# An antibody Fv against an Actinomyces ImmA/IrrE family metallo-endopeptidase

Target, possibly one domain of the enzyme: MRPTMDALLDNAAEQGILVHWVTRMPAGLRGAYHLATRMILLREGMPDRLAVPTLMHELEHARRGDDGHQGGAVEAHINRAVACRLVTPESYRRAEVAVGPHPGALAVELDVARWVVAAYQDMLRVR

Starting Fv: VH: QVQLKESGPGLVAPSQSLSITCTVSGFPVNDKSIHWVRQPPGKGLEWLGVIWMFGYITYNSALMSRLSINRDNSKSQVFLKLNSLQTDDTAIYYCARLRGIESTEFDYWGQGTLVTVSA VL: DIQMTQSPASLSASVGETVTITCRASENIKNELAWYQHKQGKSPQLLVYNANTLAEGVPSRFSGSGSGTQFSLKINSLQPEDFGSYYCQHGDNDSWTFGGGTKLEIK

Predicted complex (target, then binder):
């Protein structure tokens, strides 16, 4: 069962993490974690399909105690962890049977952001 | 009592690398975004890049192949490295603090450090 | 990237005069423009941001105006401490650009 925005926001509040919505993110980022204030920044105007995985990604930085953005390997690891929570082996198999293996078609079928499918497929290759 | 201070090598030969340190006080170095700006003699100001308060780094695209920026929170320092120096890299180098996350202006600057690239 | 064209490049004026410096952006930048004063041997100082908002501690004889592509910095009743260089600046989180500068000299 996928987490809702409300559940993720409740989870952030339980950890003392403030979530602040901004009209424009630096460098076109969707979200960021600021360690010094324990604040997550999220770009306004994202549909839940994009906002949910973004918030999950930043909460993982918070759990890890990261000083914000990390190197490519750490970012990719976090993305795979998010993808595994949003896409199950069962749902992925059914979607792939229905629409084939291309990330764009799978994203529509699974109702997730395209990068979530790409991260899930990346996780399968790493195994 | 926000303060930024640059320290650099003074004189460097061409083809070598430049390293400059920005030491900050009066705020945690990762509480604000820190920019690098330079001014060649007799010329205007040129933006070099930024390390954002959340750790992301953005470079001036014209120089990005030669630049790197890093931060050490425990030392309250930000570092600029510029490789493959040429004489036109001679400039006063400044670090500057972004006023706020949604701001585009700098509220505090260091005093600057002159770096001369000469044989 | 956005280019900032600043004029004049240099200007001579007397104490007590009023001067205006202009900055033109190559594209519409709304109000995302700042002005700095830079005296030789010192660090730049923020004067105006968001085109017309005076920074903390800046004398009211300074004012900024404009939007879109045309911007001005006006200095009323020049004082001896106002001589130096002035720069406009635009930033959009991906790049920062300065105007070429205006050197304001005492006559």
């Amino acid at each position: 069962m996928r987490p809702t925005m409300d559940a993720l926001l409740d989870n952030a509040a339980e950890q003392g993490i403030l979530v602040h919505w901004v009209t424009r993110m630096p460098a076109g980022l969707r979200g960021a974690y600021h360690l010094a204030t324990r604040m997550i920044l999220l770009r306004e105007g994202m549909p839940d399909r994009l906002a949910v995985p973004t918030l999950m990604h930043e909460l993982e930085h918070a759990r890890r105690g990261d000083d914000g953005h990390q190197g490519g390997a750490v970012e990719a690891h976090i993305n795979r962890a998010v993808a595994c929570r949003l896409v199950t082996p069962e749902s992925y198999r059914r979607a792939e049977v229905a629409v084939g293996p291309h990330p764009g078609a799978l994203a529509v079928e699974l109702d997730v952001a395209r990068w979530v499918v790409a991260a899930y497929q990346d996780m399968l290759r790493v195994r | 009592q926000v303060q930024l201070k640059e320290s650099g090598p003074g004189l460097v030969a061409p083809s070598q690398s430049l390293s400059i340190t920005c030491t900050v006080s009066g705020f945690p170095v990762n509480d604000k975004s820190i920019h690098w700006v330079r001014q060649p003699p007799g010329k205007g100001l040129e933006w070099l890049g930024v390390i954002w308060m959340f750790g992301y780094i953005t470079y001036n695209s014209a120089l990005m192949s030669r630049l790197s920026i890093n931060r050490d929170n425990s030392k309250s320092q930000v570092f600029l490295k510029l490789n493959s120096l040429q004489t036109d890299d001679t400039a006063i180098y400044y670090c500057a603090r972004l006023r706020g996350i949604e701001s585009t202006e700098f509220d505090y600057w260091g005093q600057g450090t002159l770096v001369t690239v000469s044989a | 990237d956005i280019q900032m064209t600043q004029s004049p490049a240099s200007l001579s004026a007397s104490v007590g005069e009023t001067v205006t410096i202009t900055c033109r952006a190559s594209e519409n930048i709304k109000n995302e423009l700042a002005w700095y004063q830079h005296k030789q041997g010192k660090s730049p100082q923020l004067l105006v941001y968001n085109a017309n908002t005076l920074a903390e501690g800046v004398p009211s004889r300074f004012s900024g105006s404009g939007s879109g592509t045309q911007f001005s910095l006006k200095i009323n009743s020049l004082q001896p401490e106002d001589f130096g260089s002035y720069y406009c600046q635009h930033g959009d989180n991906d790049s920062w650009t300065f105007g070429g500068g205006t050197k304001l000299e005492i006559k």

The site comprises target strands bearing Val22, Ala32 to His34, Met39 and Leu41, a loop from Thr23 to Leu29, helical Ala36 and Thr37, and a loop from Asp67 to His69. Antibody residues are marked VH or VL and numbered sequentially along each chain; unmarked residues belong to the target.

All structures and binding effects here come from computation, not measurement. Each round mutates the parent sequence, the best design so far, and is compared with it.

1. Would VH Phe54→Leu + VL Glu32→Asp tighten or loosen the predicted grip? Loosen it greatly. In the parent, VH Phe54 of CDR-H2 rests against Pro26, Leu29 and Ala32 and shares a backbone hydrogen bond with His69, while VL Glu32 of CDR-L1 forms a salt bridge with Arg24. The variant has no reliable modelled placement. Either the lost ring or the acid's shorter reach could be responsible.

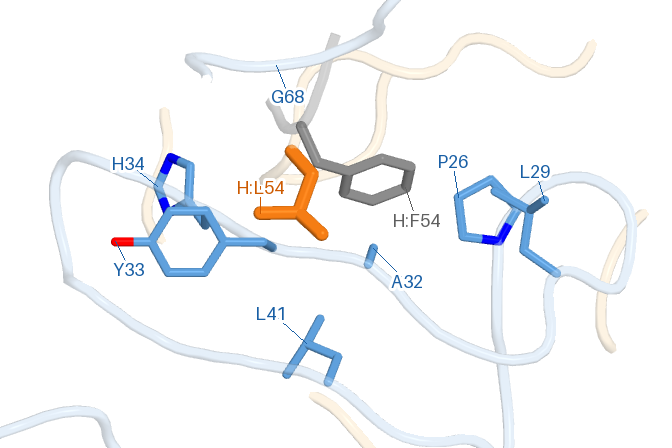
VH Phe54→Leu near Pro26, Leu29 and Ala32, with the old side chain gray, the new one orange and target residues blue. Dashes in these pictures mark polar contacts in a single prediction; a bond that most other predictions lack is treated as absent in the text.

2. Does the VH Phe54→Met + VH Thr104→Asp variant lose predicted affinity? Yes, a great deal, and again it cannot be placed with confidence. VH Thr104 of CDR-H3 only grazes Arg24 in the parent. Since both poorly docked variants replace VH Phe54, its hydrophobic patch may need a flat, rigid ring, though neither tests this alone.

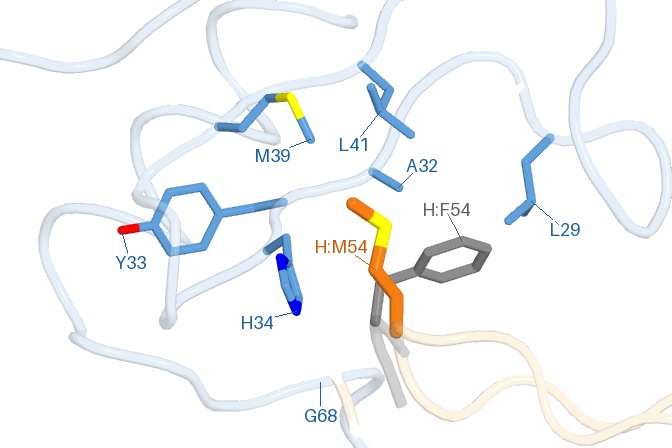
VH Phe54→Met near Leu29, Ala32 and His34.

3. Does VH Asp31→Trp + VH Tyr56→Pro impair modelled binding? Yes, it does. In CDR-H1, VH Trp31 packs against His34, Ala36 and Thr37, which the aspartate only brushed. But VH Tyr56 of CDR-H2 covered Ala27, Leu29 and His69, whereas proline just reaches Leu29. The salt bridge from framework VH Arg71 to Asp67 also disappears. These losses seem to outweigh the gain.

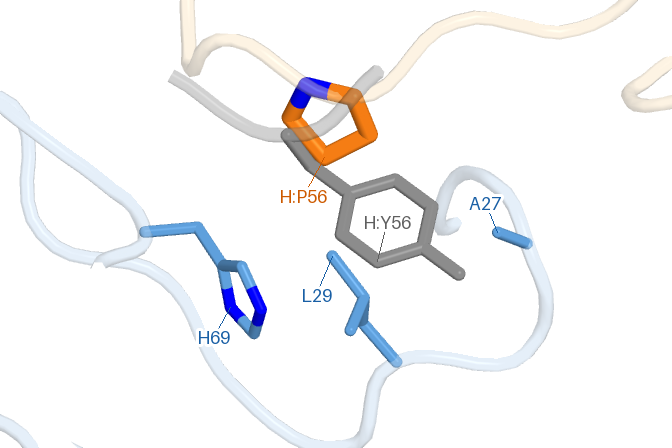
VH Tyr56→Pro beside Ala27, Leu29 and His69.

4. Is VH Tyr56→Glu + VH Ile101→Phe something I'd regret ordering? Probably; predicted binding gets far worse. VH Ile101 of CDR-H3 lies against Leu41 in the parent, but the variant docks too uncertainly to assign new contacts. Replacing VH Tyr56 has now accompanied two declines, suggesting that its ring matters beside nonpolar Ala27 and Leu29.

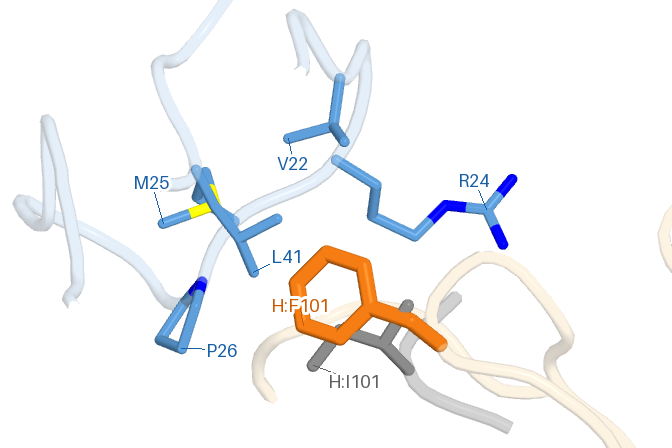
VH Ile101→Phe near Val22, Pro26 and Leu41.

5. I'm tempted to drop VH Trp52→Tyr + VH Glu102→Phe from the panel. Would that mean missing a better binder? No, drop it; computed binding declines. VH Tyr52 keeps the CDR-H2 contact with Pro26, using a smaller ring. In CDR-H3, VH Phe102 retains Val22 and adds Leu41, but the glutamate's hydrogen bond to the Thr23 backbone is gone. Extra nonpolar contact may not repay that loss.

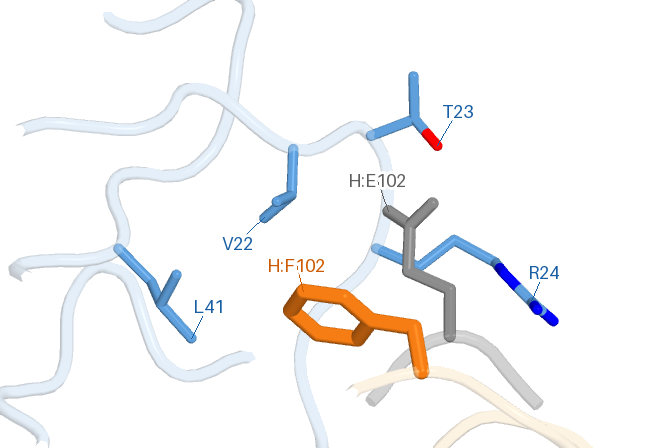
VH Glu102→Phe beside Val22, Thr23 and Leu41.

6. What is the verdict on VH Asp31→Tyr + VL Asp92→Trp: a help, a hindrance, or neither? A predicted help, and this becomes the parent sequence. VH Tyr31 settles against His34, Ala36 and Thr37. In CDR-L3, where the aspartate had no lasting contact, VL Trp92 covers Arg24, Met25 and Pro26. VL Asn93 also gains a hydrogen bond to the Ala27 backbone. The added aromatic surface apparently outweighs losing the bonds from VH Asn30, VH Arg71 and VH Asn73 to Asp67.

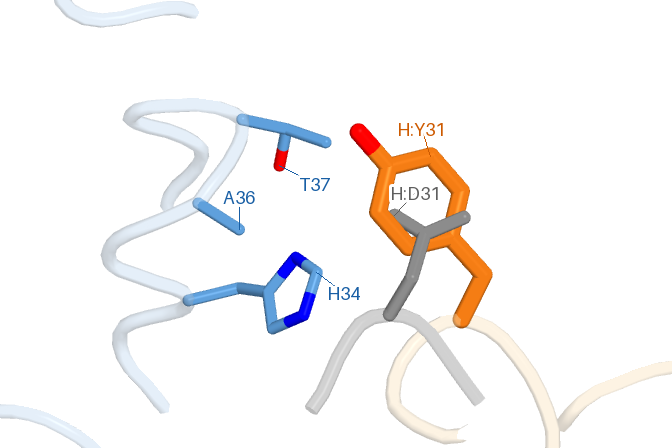
VH Asp31→Tyr beside His34, Ala36 and Thr37.

7. Would VH Asn30→Thr + VH Trp52→Leu tighten or loosen the modelled grip? Loosen it sharply. VH Thr30 of CDR-H1 keeps its backbone hydrogen bond to His34, and VL Lys30 now sits near the like charge of Arg24. VH Leu52 still meets Pro26. Prolines stack well on aromatic faces, so leucine may be a poor substitute, but the contacts hardly explain so large a drop.

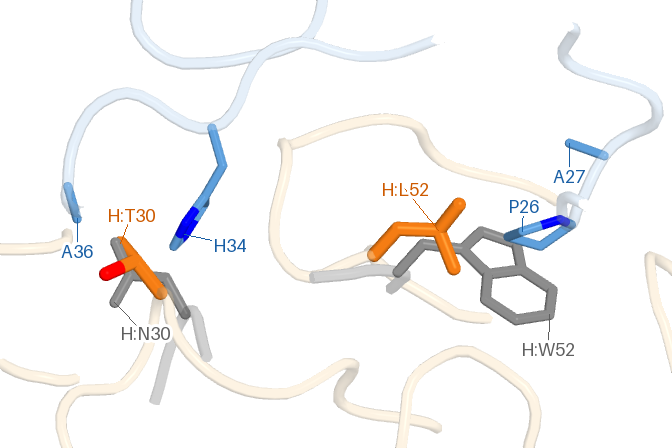
VH Asn30→Thr + VH Trp52→Leu, with Pro26, Ala27, His34 and Ala36.

8. Does the VH Asn30→Asp + VH Met53→Phe variant lose affinity? No, it is predicted to gain affinity, and both mutations are carried forward. VH Asp30 adds a second hydrogen bond to His34, despite lying near the negative Asp67. In CDR-H2, VH Phe53 extends methionine's His34 contact to Leu41, which VH Ile101 also packs against. Either mutation could supply the gain.

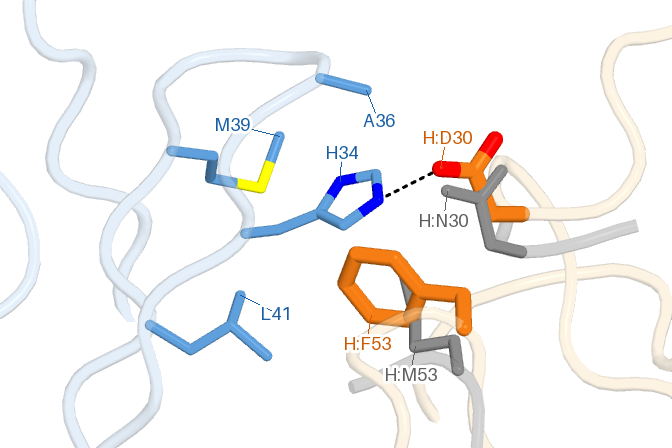
VH Asn30→Asp + VH Met53→Phe beside His34, Met39 and Leu41.

9. Does VH Glu102→Gly + VL Asn93→Gln impair predicted binding? Yes, severely. In this parent, VH Glu102 packs against Val22 and Thr23 and hydrogen-bonds with Thr23 and Arg24; glycine holds none of these. VL Gln93 lies against Ala27 and Gly28 but lacks asparagine's bond to the Ala27 backbone. Losing these polar anchors along the target loop is the likely cost.

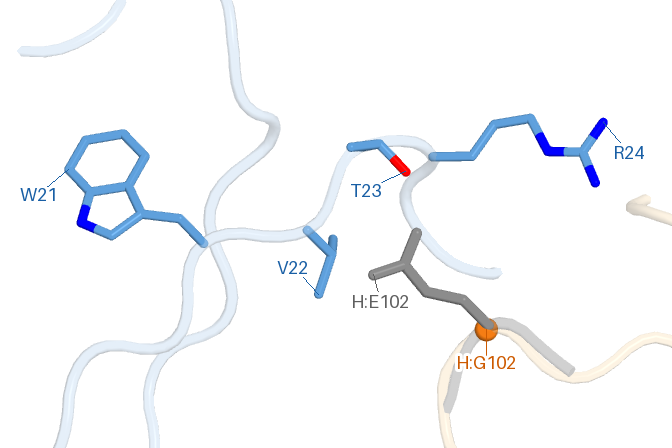
VH Glu102→Gly beside Val22, Thr23 and Arg24.

10. Would I regret ordering VH Phe53→Val + VH Ser103→Arg? Probably; computed binding is much weaker. VH Val53 scarcely reaches His34 and leaves Leu41, suggesting it is too small. In CDR-H3, VH Arg103 only skims Arg24, as serine did, while adding a like charge. VH Asp30 and VH Glu102 each lose a hydrogen bond too.

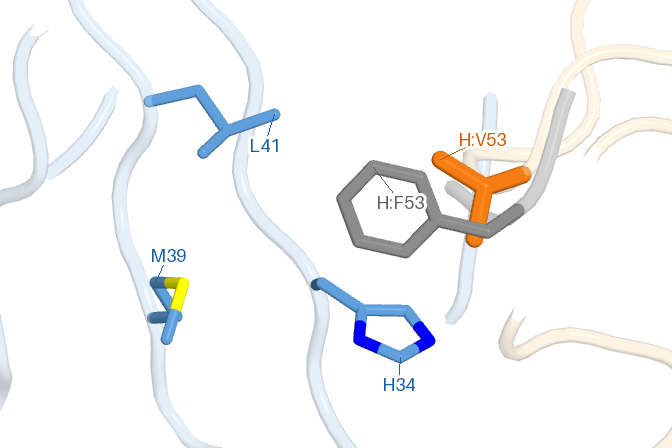
VH Phe53→Val near His34, Met39 and Leu41.

11. Would dropping VH Gly100→Glu + VH Ile101→Phe mean missing a better binder? Yes, keep it; it is expected to bind better and becomes the parent sequence. VH Phe101 spans Val22, Met25, Pro26 and Leu41, where isoleucine held only Leu41. VH Phe53 gains Met39, and VH Phe54 gains Met25. Neither residue at VH 100 in CDR-H3 makes a steady contact, so the ring is the likelier contributor. This also points to VH Tyr56→Glu as the problem in round 4, though the parent has since changed.

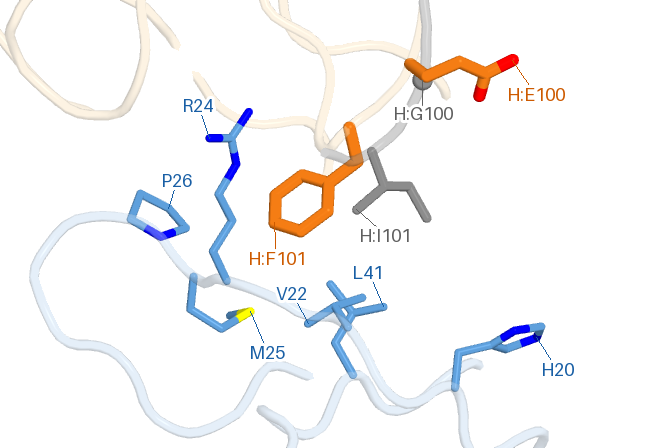
VH Gly100→Glu + VH Ile101→Phe near Val22, Met25, Pro26 and Leu41.

12. Is VH Phe101→Gln + VL Asn93→Met a help, a hindrance, or neither? A major hindrance, by prediction. Polar VH Gln101 only brushes Val22, Pro26 and Leu41, and VH Phe54 loses Met25 and Leu41, as though the hydrophobic cluster loosens. VL Met93 meets Ala27 and Gly28 but gives up Pro26 and the hydrogen bond to Ala27.

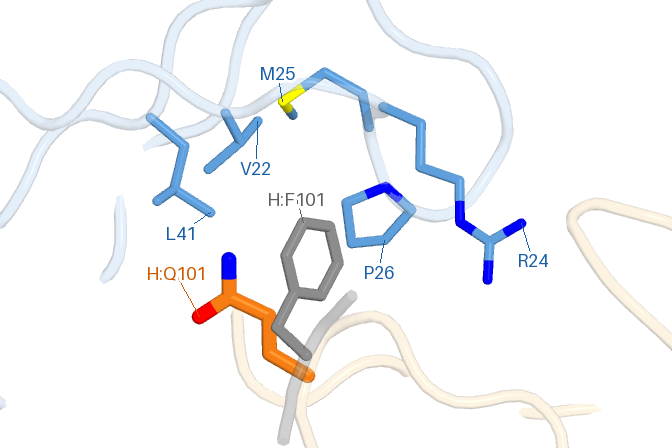
VH Phe101→Gln near Val22, Pro26 and Leu41.

13. Would VH Gly55→Asn + VL Asn93→Glu tighten or loosen the predicted grip? Neither, likely, so the parent sequence stays. In CDR-H2, where glycine grazed Gly68, VH Asn55 packs against it and hydrogen-bonds to the Asp67 and His69 backbones. The VH Arg71 salt bridge returns. VL Glu93 rests on Pro26 and Ala27 without asparagine's hydrogen bond, and VH Asp30 loses one to His34. Gains and losses may cancel.

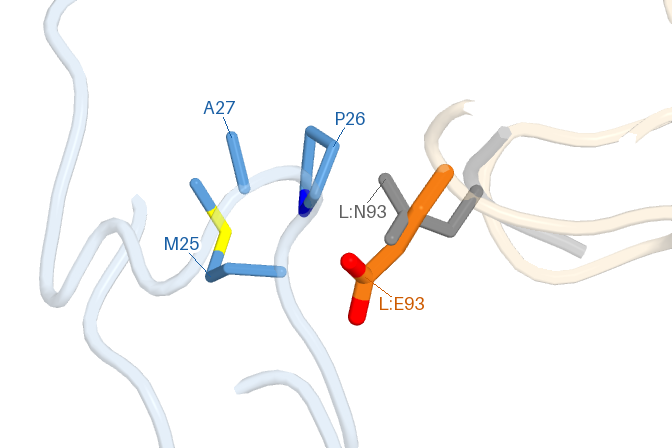
VL Asn93→Glu beside Met25, Pro26 and Ala27.

14. Does the VH Asp30→Asn + VH Phe101→Ile variant lose modelled affinity? Yes, affinity is lost. Both positions revert to their starting residues: VH Asn30 keeps only its backbone bond to His34, and VH Ile101 trades the ring's broad packing for glancing contact with His20 and Val22. Hydrophobicity alone seems insufficient there, though the two effects cannot be separated.

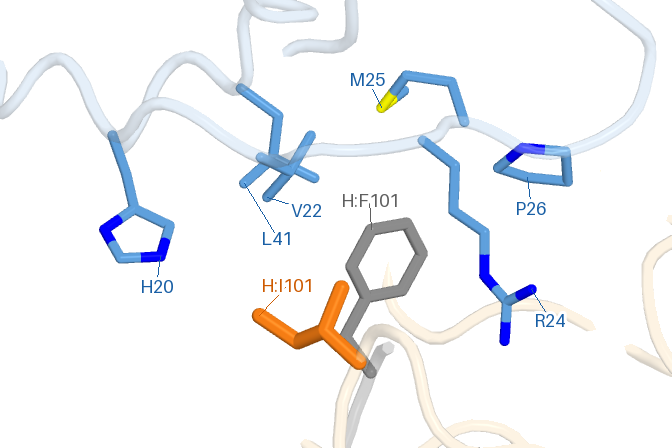
VH Phe101→Ile near His20, Val22 and Leu41.

15. Does VH Leu98→Glu + VL Trp92→Asp impair computed binding? Yes, binding is impaired. VH Glu98 of CDR-H3 forms a salt bridge with Arg24, where leucine had no steady contact. But VL Asp92 only grazes Arg24, giving up tryptophan's cover of Arg24, Met25 and Pro26, and both VH Phe54 and VH Phe101 lose Met25. The new charge pair apparently cannot replace that packing.

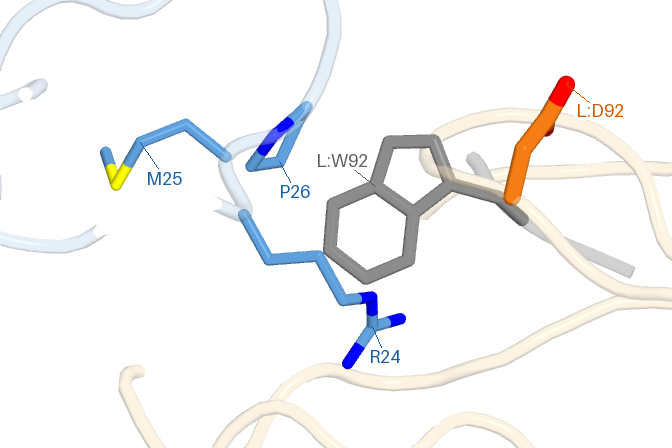
VL Trp92→Asp beside Arg24, Met25 and Pro26.

The best design comes from round 11 and is predicted to bind far better than the start, with a confidently modelled interface. It carries VH Asn30→Asp + VH Asp31→Tyr + VH Met53→Phe + VH Gly100→Glu + VH Ile101→Phe + VL Asp92→Trp.

Final Fv: VH: QVQLKESGPGLVAPSQSLSITCTVSGFPVDYKSIHWVRQPPGKGLEWLGVIWFFGYITYNSALMSRLSINRDNSKSQVFLKLNSLQTDDTAIYYCARLREFESTEFDYWGQGTLVTVSA VL: DIQMTQSPASLSASVGETVTITCRASENIKNELAWYQHKQGKSPQLLVYNANTLAEGVPSRFSGSGSGTQFSLKINSLQPEDFGSYYCQHGWNDSWTFGGGTKLEIK

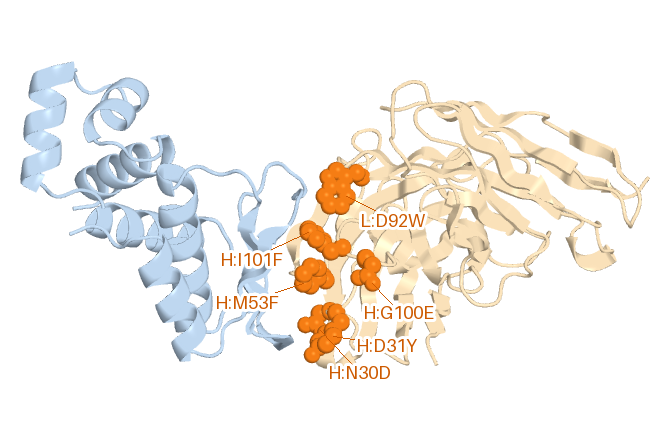
The final complex, with the target pale blue, the Fv pale orange and side chains that differ from the start as orange spheres.

What does this target want from a binder? Mutations were tested in pairs, so individual roles are inferred, but the predictions favor aromatic rings over its nonpolar surface. Phenylalanines at VH 53, 54 and 101 together cover Val22, Met25, Pro26, Leu29, Ala32, His34, Met39 and Leu41. VH Trp52 and VL Trp92 meet Pro26, VH Tyr56 covers Ala27, Leu29 and His69, and VH Tyr31 rests on His34 and Thr37.

Around these, the predictions favor polar anchors: VH Glu102 at Thr23 and Arg24, VH Asp30 at His34, VL Glu32 at Arg24 and, less strictly, VL Asn93 at Ala27. Bonds to Asp67 appear dispensable. They argue against shrinking the rings, replacing them with aliphatic or polar side chains, removing VH Glu102, or trading broad aromatic packing for a salt bridge.